Binding a KTSC domain-containing protein from Phyllobacteriaceae

A phenylalanine near the target's N-terminus is ringed by side chains from an 89-residue helical minibinder. It belongs to an oily helical stretch that lies beside strands bearing polar and aromatic residues.

Target: MGLFSTFFSPLKMAFTGTLVSQIDIPVSSGLTLSLRLKRDGYGKHYVVLAGFASGEYQYYRLELSEFADFASAVNAIDASIAANVRPPP

Starting binder: SQAEIDRILREMERNMLRLDELMEDPDSSEDELEEVFAKIMENFQDLMEEVVKDAPEEPAETVRHKLMFLRSIRRKFRRVFLFALRARQ

Backbone model:
């Protein structure tokens, strides 16, 4: 990966594939998280996790099974919040 | 259209790889480097124009983010190129 071709990866993630659905989550002032379901030219679905903050843009490609793992992790953290942040009576 | 965006992206990838090759070759001329850089700047412009052309079919926020993202990457790419060019002298 060369100095200039390194710039291509985020362009590819942002502009390739057919967008099937997108959910944006404003998280804090100036930060938006985006979940994008996409389909490639062979019909294969995948997910792009994107973050937008103060002129910075991050993109992560996940296969559907990897996204399932991510969703499970989110649920596990949510359960941990319930167990640790709200003390029982 | 997505077909036109994909065509522009393939050309951008080829040009960025070519610029990597030329920048690493001590015998390449400044004219060769600037010629490929100009092609990449044209690729950014073509991509922005295609995003604008597709704008009526997308949410306005999506179009705005795409254009802001492209301008940000183009600016960083130009800065890296100018720095690398000066470092050769």
């Amino acid at each position: 990966m060369g100095l200039f071709s390194t710039f291509f990866s985020p362009l590819k993630m942002a502009f390739t594939g057919t967008l099937v659905s997108q959910i944006d989550i404003p998280v804090s002032s100036g930060l938006t998280l985006s979940l994008r379901l996409k389909r490639d030219g062979y019909g294969k679905h995948y997910v792009v996790l994107a973050g937008f903050a103060s002129g910075e843009y991050q993109y992560y490609r996940l296969e559907l099974s990897e996204f399932a793992d991510f969703a499970s992790a989110v649920n596990a953290i949510d359960a941990s919040i319930a167990a640790n942040v709200r003390p029982p009576p | 259209s997505q077909a036109e965006i994909d065509r522009i992206l393939r050309e951008m990838e080829r040009n960025m790889l070519r610029l990597d090759e030329l920048m690493e070759d001590p015998d390449s001329s400044e004219d060769e480097l600037e010629e490929v850089f100009a092609k990449i700047m044209e690729n950014f412009q073509d991509l922005m124009e295609e995003v604008v052309k597709d704008a009526p079919e997308e949410p306005a926020e999506t179009v705005r983010h795409k254009l802001m993202f492209l301008r940000s990457i183009r600016r960083k790419f130009r800065r890296v190129f100018l720095f690398a060019l000066r470092a050769r002298q």

That ring, target Phe4, meets binder Leu19, Asp20 and Met23 on helix 1 and Phe77, Val80 and Phe81 on helix 3. All structures and outcomes here are computed predictions, not laboratory measurements. Each trial substitutes binder residues in the best design so far, and substitutions are dropped unless described as kept.

Trial 1. Does predicted binding go down after His65Gln/Lys76Arg?

Result: No, it stays about level. On helix 3, Gln65 only grazes target Tyr57, as histidine did. Arg76 preserves lysine's packing on target Phe7 and salt bridge to Glu56, adding a hydrogen bond to the Gly55 backbone without evident benefit.

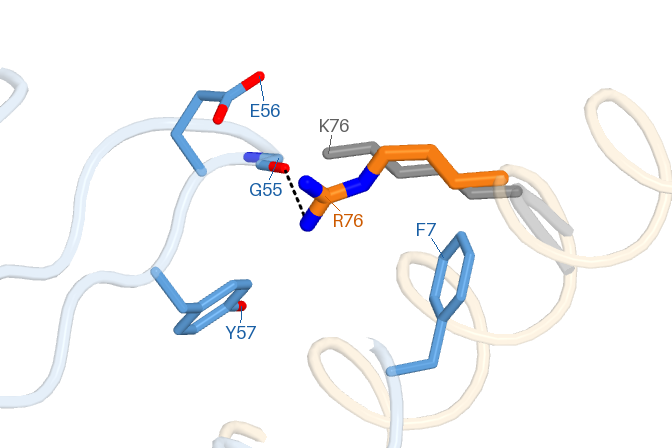
Lys76Arg near target Phe7, Gly55 and Glu56, with the old side chain gray, the new one orange and target residues blue. Each close-up shows one of several predicted models, with close polar atoms joined by dashes; the description keeps to bonds found in a majority of the models.

Trial 2. With Leu70Asn/Phe77Tyr/Ala84Ile, would predicted binding remain the same?

Result: No, it would decrease. Tyr77 adds a hydrogen bond to the target Phe4 backbone, and Ile84 packs on Leu3 and Phe4. However, polar Asn70 largely gives up leucine's contact with target Phe15, which may outweigh those gains.

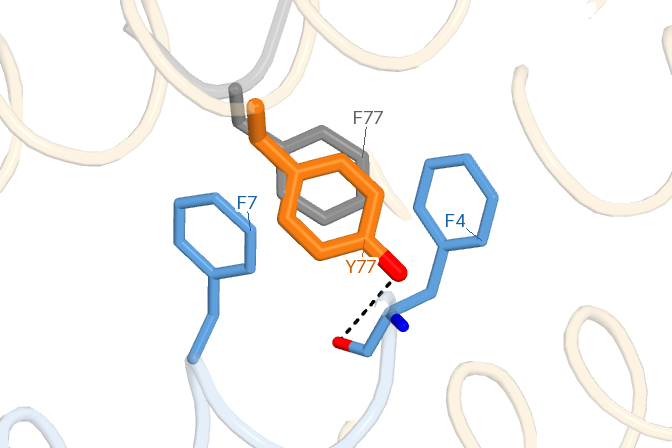
Phe77Tyr beside target Phe4 and Phe7.

Trial 3. Is the interaction likely to be reinforced by Ile5Met/Val51Thr/Ala84Thr?

Result: No, it is likely left much as is. Met5 on helix 1 settles against target Phe15 while Thr51 on helix 2 withdraws from it, and Thr84 reaches Phe4. The changes may offset one another.

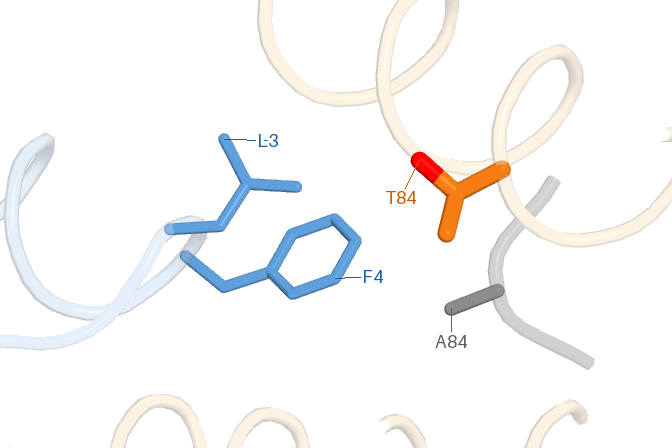
Ala84Thr near target Leu3 and Phe4.

Trial 4. Is the target predicted to be bound less tightly after His65Gln/Lys66Asn/Met68Asp?

Result: No, more tightly, and all three are kept. Gln65 now hydrogen-bonds to target Gln22, Asp24 and Arg36 and packs on Phe52. Asn66 retains the Phe15 contact and also bonds to Arg36, while Asp68, like methionine, only brushes Tyr57. Amides both donate and accept hydrogen bonds, which suits this mixed-charge patch. Gln65 made no such network in trial 1, so it may need its new neighbors.

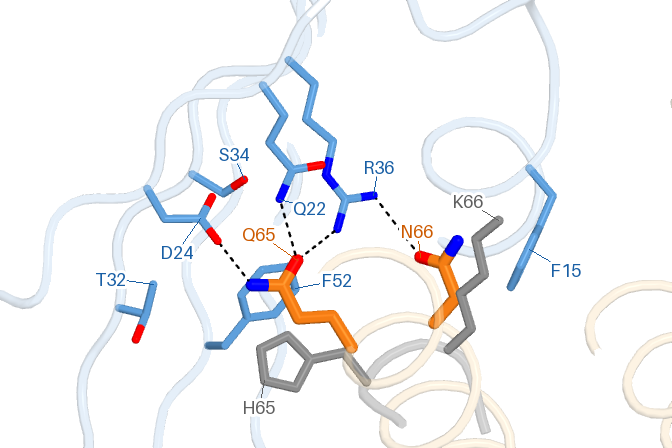
His65Gln/Lys66Asn among target Phe15, Gln22, Asp24, Arg36 and Phe52.

Trial 5. Does predicted binding fall after Gln65His/Asn66Lys/Val80Ala?

Result: Yes, it falls. Restoring histidine and lysine removes their positions' hydrogen bonds to the strands and puts a positive charge near target Arg36. Ala80 also loses valine's contacts with Leu3 and Phe4, so either region could be responsible.

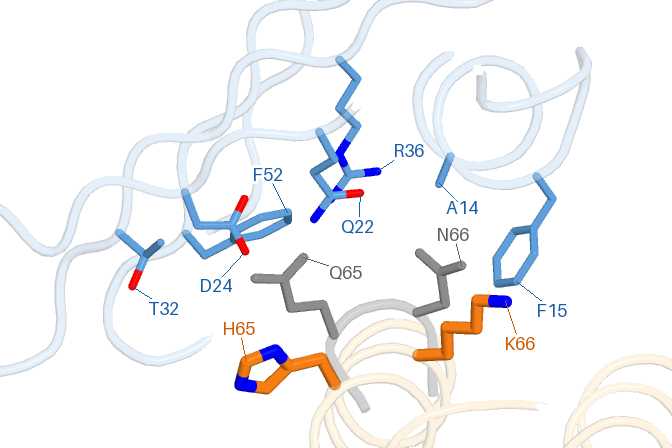
Gln65His/Asn66Lys near target Phe15, Gln22, Asp24 and Arg36.

Trial 6. If Phe77Trp/Val80Tyr were the only difference, would predicted binding hold steady?

Result: No, it would decrease. Trp77 still meets target Phe4 and Phe7, but Tyr80 keeps only Phe7, losing Leu3 and Phe4. The larger rings may fit this corner poorly.

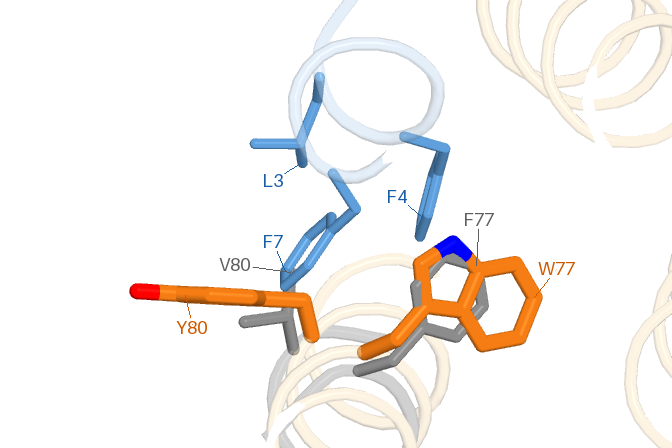
Phe77Trp/Val80Tyr beside target Leu3, Phe4 and Phe7.

Trial 7. Is Leu17Thr/Phe69Ile likely to strengthen the interaction?

Result: No, it is likely about unchanged. Thr17 eases away from target Ser5. Ile69 exchanges phenylalanine's broad contact with target Pro10, Leu11, Ala14, Phe15, Tyr57 and Tyr59 for packing on Phe52. New contacts from binder Met12 and Ile73 may compensate.

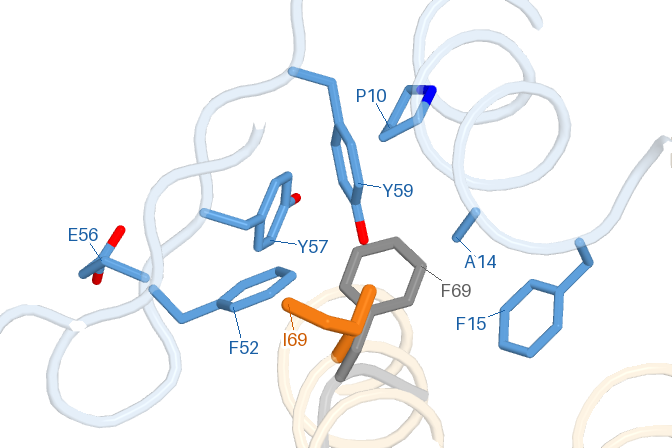
Phe69Ile among target Pro10, Phe15, Phe52, Tyr57 and Tyr59.

Trial 8. Is a looser hold on the target expected after Leu17Asp/Ile73Gln?

Result: No, a tighter one, and both are kept. Asp17 only skims target Ser5, where leucine packed, and Gln73 trades isoleucine's packing on Phe7 and Leu11 for light contact with Phe7 and Pro10. Binder Pro59 gains target Leu19, but the contacts do not readily explain the improvement.

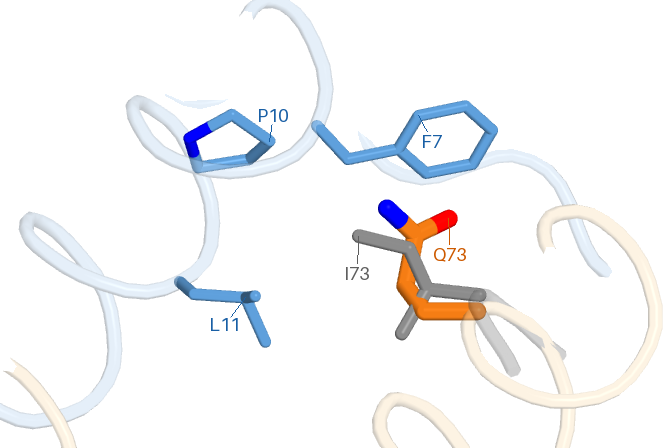
Ile73Gln near target Phe7, Pro10 and Leu11.

Trial 9. Does predicted binding go down after Gln65Asn/Asn66Met?

Result: Yes, sharply. The model cannot place the binder reliably, so new contacts are unknown. Shortening residue 65 and removing the amide at 66 plausibly dismantles the network around target Arg36.

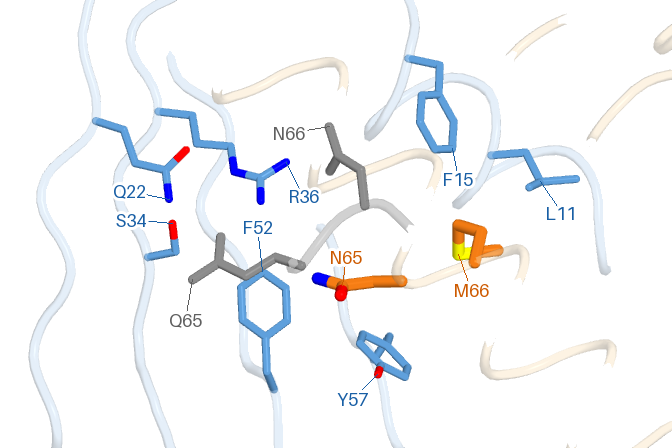
Gln65Asn/Asn66Met laid onto the earlier design's pose, near target Phe15, Gln22 and Arg36.

Trial 10. With Asp68Ile/Gln73Leu, would predicted binding stay the same?

Result: No, it would decrease. Ile68 packs on target Tyr57 and Leu73 on Phe7 and Leu11, where their polar predecessors made only light contact. Binder Met12 gains target Leu11 as Phe44 loses it. Added hydrophobic contact is evidently no guarantee of improvement.

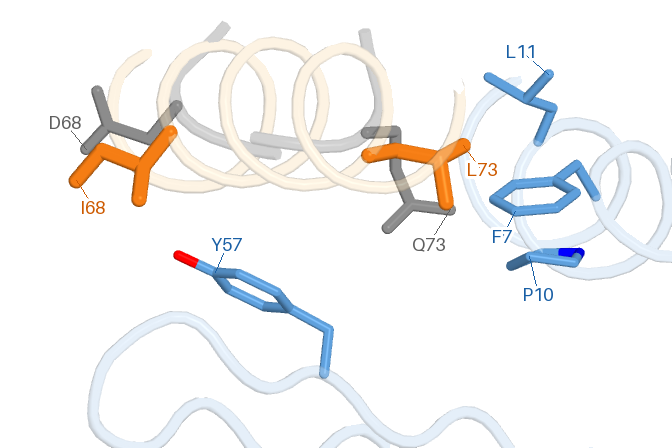
Asp68Ile/Gln73Leu beside target Phe7, Leu11 and Tyr57.

Trial 11. Is the interaction likely to be reinforced by Gln65Gly/Gln73Thr/Phe77Leu?

Result: No, it is likely badly undermined. Thr73 packs on target Leu11, and Leu77 retains Phe4 and Phe7. The probable cause is Gly65, which has no side chain to reach target Gln22, Asp24 or Arg36 and may also destabilize its helix.

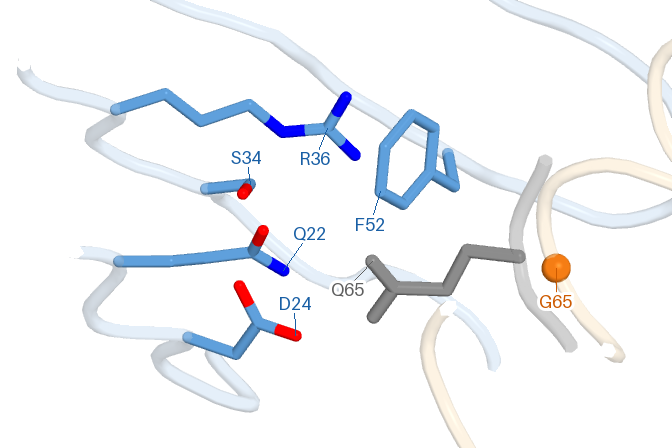
Gln65Gly facing target Gln22, Asp24, Arg36 and Phe52.

Trial 12. Is the target predicted to be bound less tightly after Gln65Asn/Phe81Tyr?

Result: Yes, far less tightly. Tyr81 still packs on target Phe4, but Asn65 loses glutamine's hydrogen bonds and merely grazes Phe52. Binder Pro59 and Thr62 also leave target Leu19. The amide seems to need glutamine's extra methylene to reach the strands.

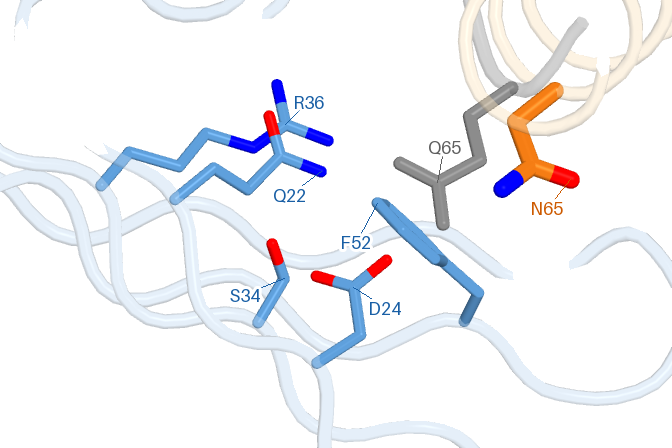
Gln65Asn facing target Gln22, Asp24, Arg36 and Phe52.

Trial 13. Does predicted binding drop after Met23Phe/Glu42Gln?

Result: No, it stays about level. Phe23 packs on target Phe4 as methionine did, suggesting room for either hydrophobe. Position 42 on helix 2 makes no lasting target contact before or after.

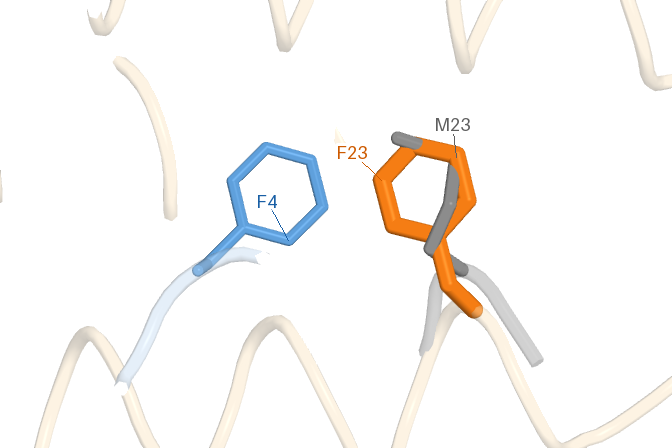
Met23Phe beside target Phe4.

Trial 14. If Glu13Gln/Asp68Ala were the only difference, would predicted binding remain the same?

Result: Yes, roughly. Gln13 on helix 1 still rests on target Phe8, and Ala68 still just brushes Tyr57. Neither negative charge appears necessary.

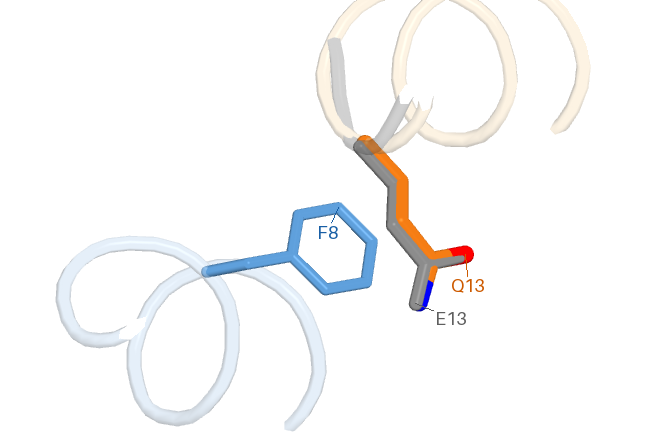
Glu13Gln beside target Phe8.

Trial 15. Is Phe69Val/Phe77Arg/Ala84Arg likely to strengthen the interaction?

Result: No, it is likely greatly weakened, and no dependable binding arrangement emerges. Valine shrinks a central contact, while the arginines bring charge to positions facing oily target Leu3, Phe4 and Phe7. Any of these could contribute.

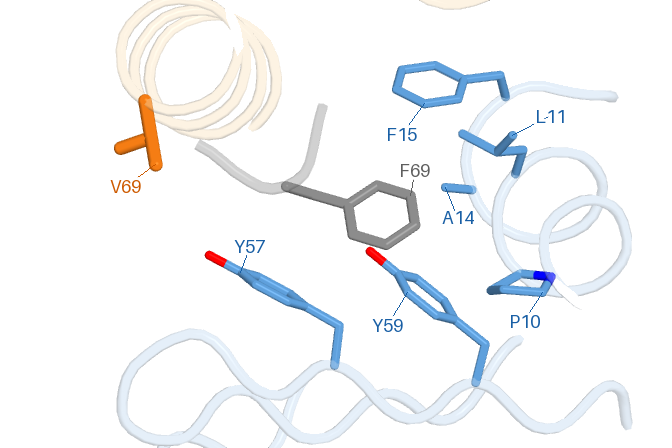
Phe69Val laid onto the earlier design's pose, near target Pro10, Leu11, Phe15 and Tyr57.

Trial 16. Is a looser hold expected after Glu13Ala/Glu58Asp/Phe77Met?

Result: No, about an equal one. Ala13 still touches target Phe8, and loop residue 58 stays on the fringe of Leu19. Met77 maintains the packing on Phe4 and Phe7, so an aromatic ring seems optional there.

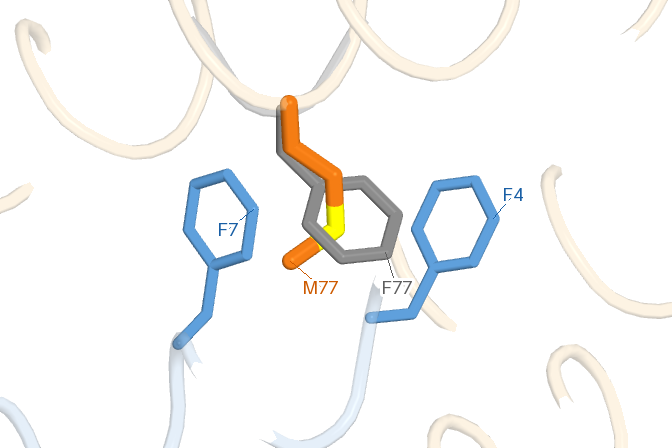
Phe77Met beside target Phe4 and Phe7.

Trial 17. Does predicted binding go down after Glu13Gly/Gln45Glu?

Result: No, it stays about level. Gly13 nearly loses contact with target Phe8, and position 45 on helix 2 remains unengaged. The side chain at 13 appears to contribute little.

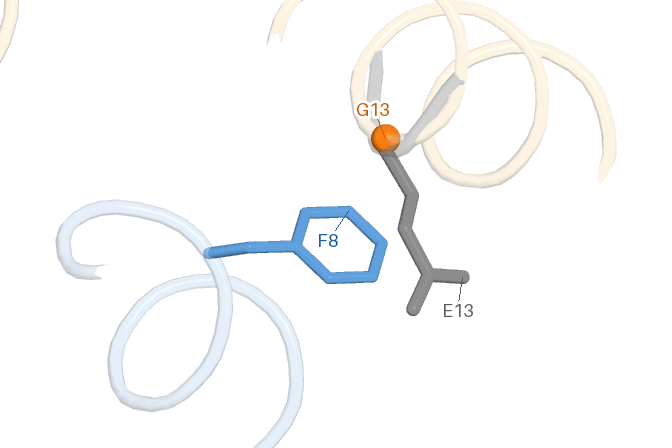
Glu13Gly near target Phe8.

Trial 18. With Leu19Phe/Leu70Val/Lys76Arg, would predicted binding be unchanged?

Result: No, it would decrease. The three positions keep their respective target partners, Phe4, Phe15 and Phe7, although binder Leu9 loses target Leu11 and Pro59 loses target Leu19. Arg76 was tolerated in trial 1, so poorer fit at 19 or 70 is a reasonable guess.

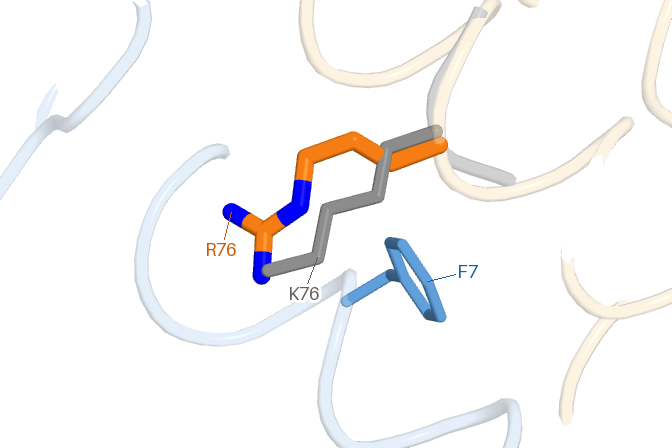
Lys76Arg beside target Phe7.

Trial 19. Is the interaction likely to be reinforced by Asp20Ser/Asn66Pro/Phe69Trp?

Result: No, it is likely severely undermined. Asp20 hydrogen-bonded to the backbone of target Leu3, Phe4 and Ser5 and to the Ser5 side chain, whereas Ser20 keeps only the Phe4 bond. Pro66 loses the bond to Arg36 and may distort helix 3. Trp69 retains most of phenylalanine's contacts, making the other two likelier causes.

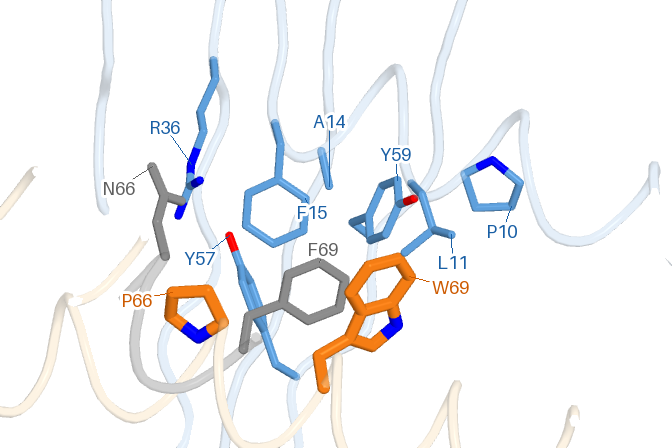
Asn66Pro/Phe69Trp among target Leu11, Phe15, Arg36 and Tyr57.

The best design overall comes from trial 8 and carries Leu17Asp/His65Gln/Lys66Asn/Met68Asp/Ile73Gln. Its modelled interface is confident, and it is predicted to bind far better than the start.

Final binder: SQAEIDRILREMERNMDRLDELMEDPDSSEDELEEVFAKIMENFQDLMEEVVKDAPEEPAETVRQNLDFLRSQRRKFRRVFLFALRARQ

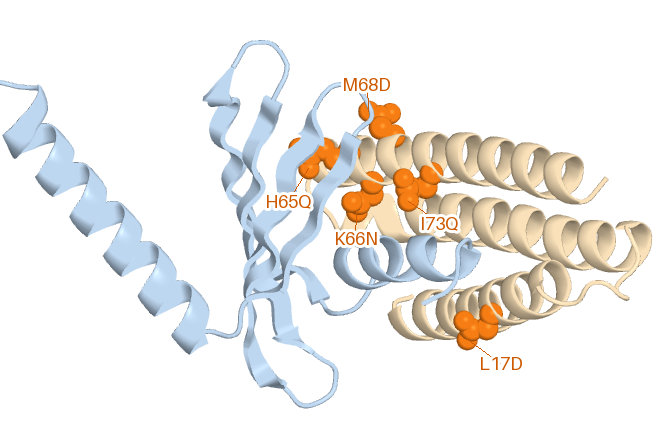
The final complex, with the target pale blue, the binder pale orange and side chains that differ from the start as orange spheres.

The predictions favor hydrophobic cover for the target's helical stretch, joined to a polar grip on its strands. The clearest preference is for binder Gln65, supported by Asn66, against target Gln22, Asp24 and Arg36. Every design that replaced this glutamine fared worse, though always alongside other substitutions. Binder Asp20 appears suited to capping the backbone at the start of the target's helix.

Around target Phe4 and Phe7, the predictions favor moderate hydrophobes on the binder: leucine at 19, phenylalanine or methionine at 23 and 77, and valine at 80. They also favor retaining Leu70 against target Phe15 and phenylalanine, or perhaps isoleucine, at 69. Binder positions 17 and 73 do well with aspartate and glutamine together, while 13, 42 and 45 look permissive. The changes to avoid, on this computed evidence, are a shorter residue 65, proline at 66, loss of Asp20, and arginines or oversized rings facing target Phe4.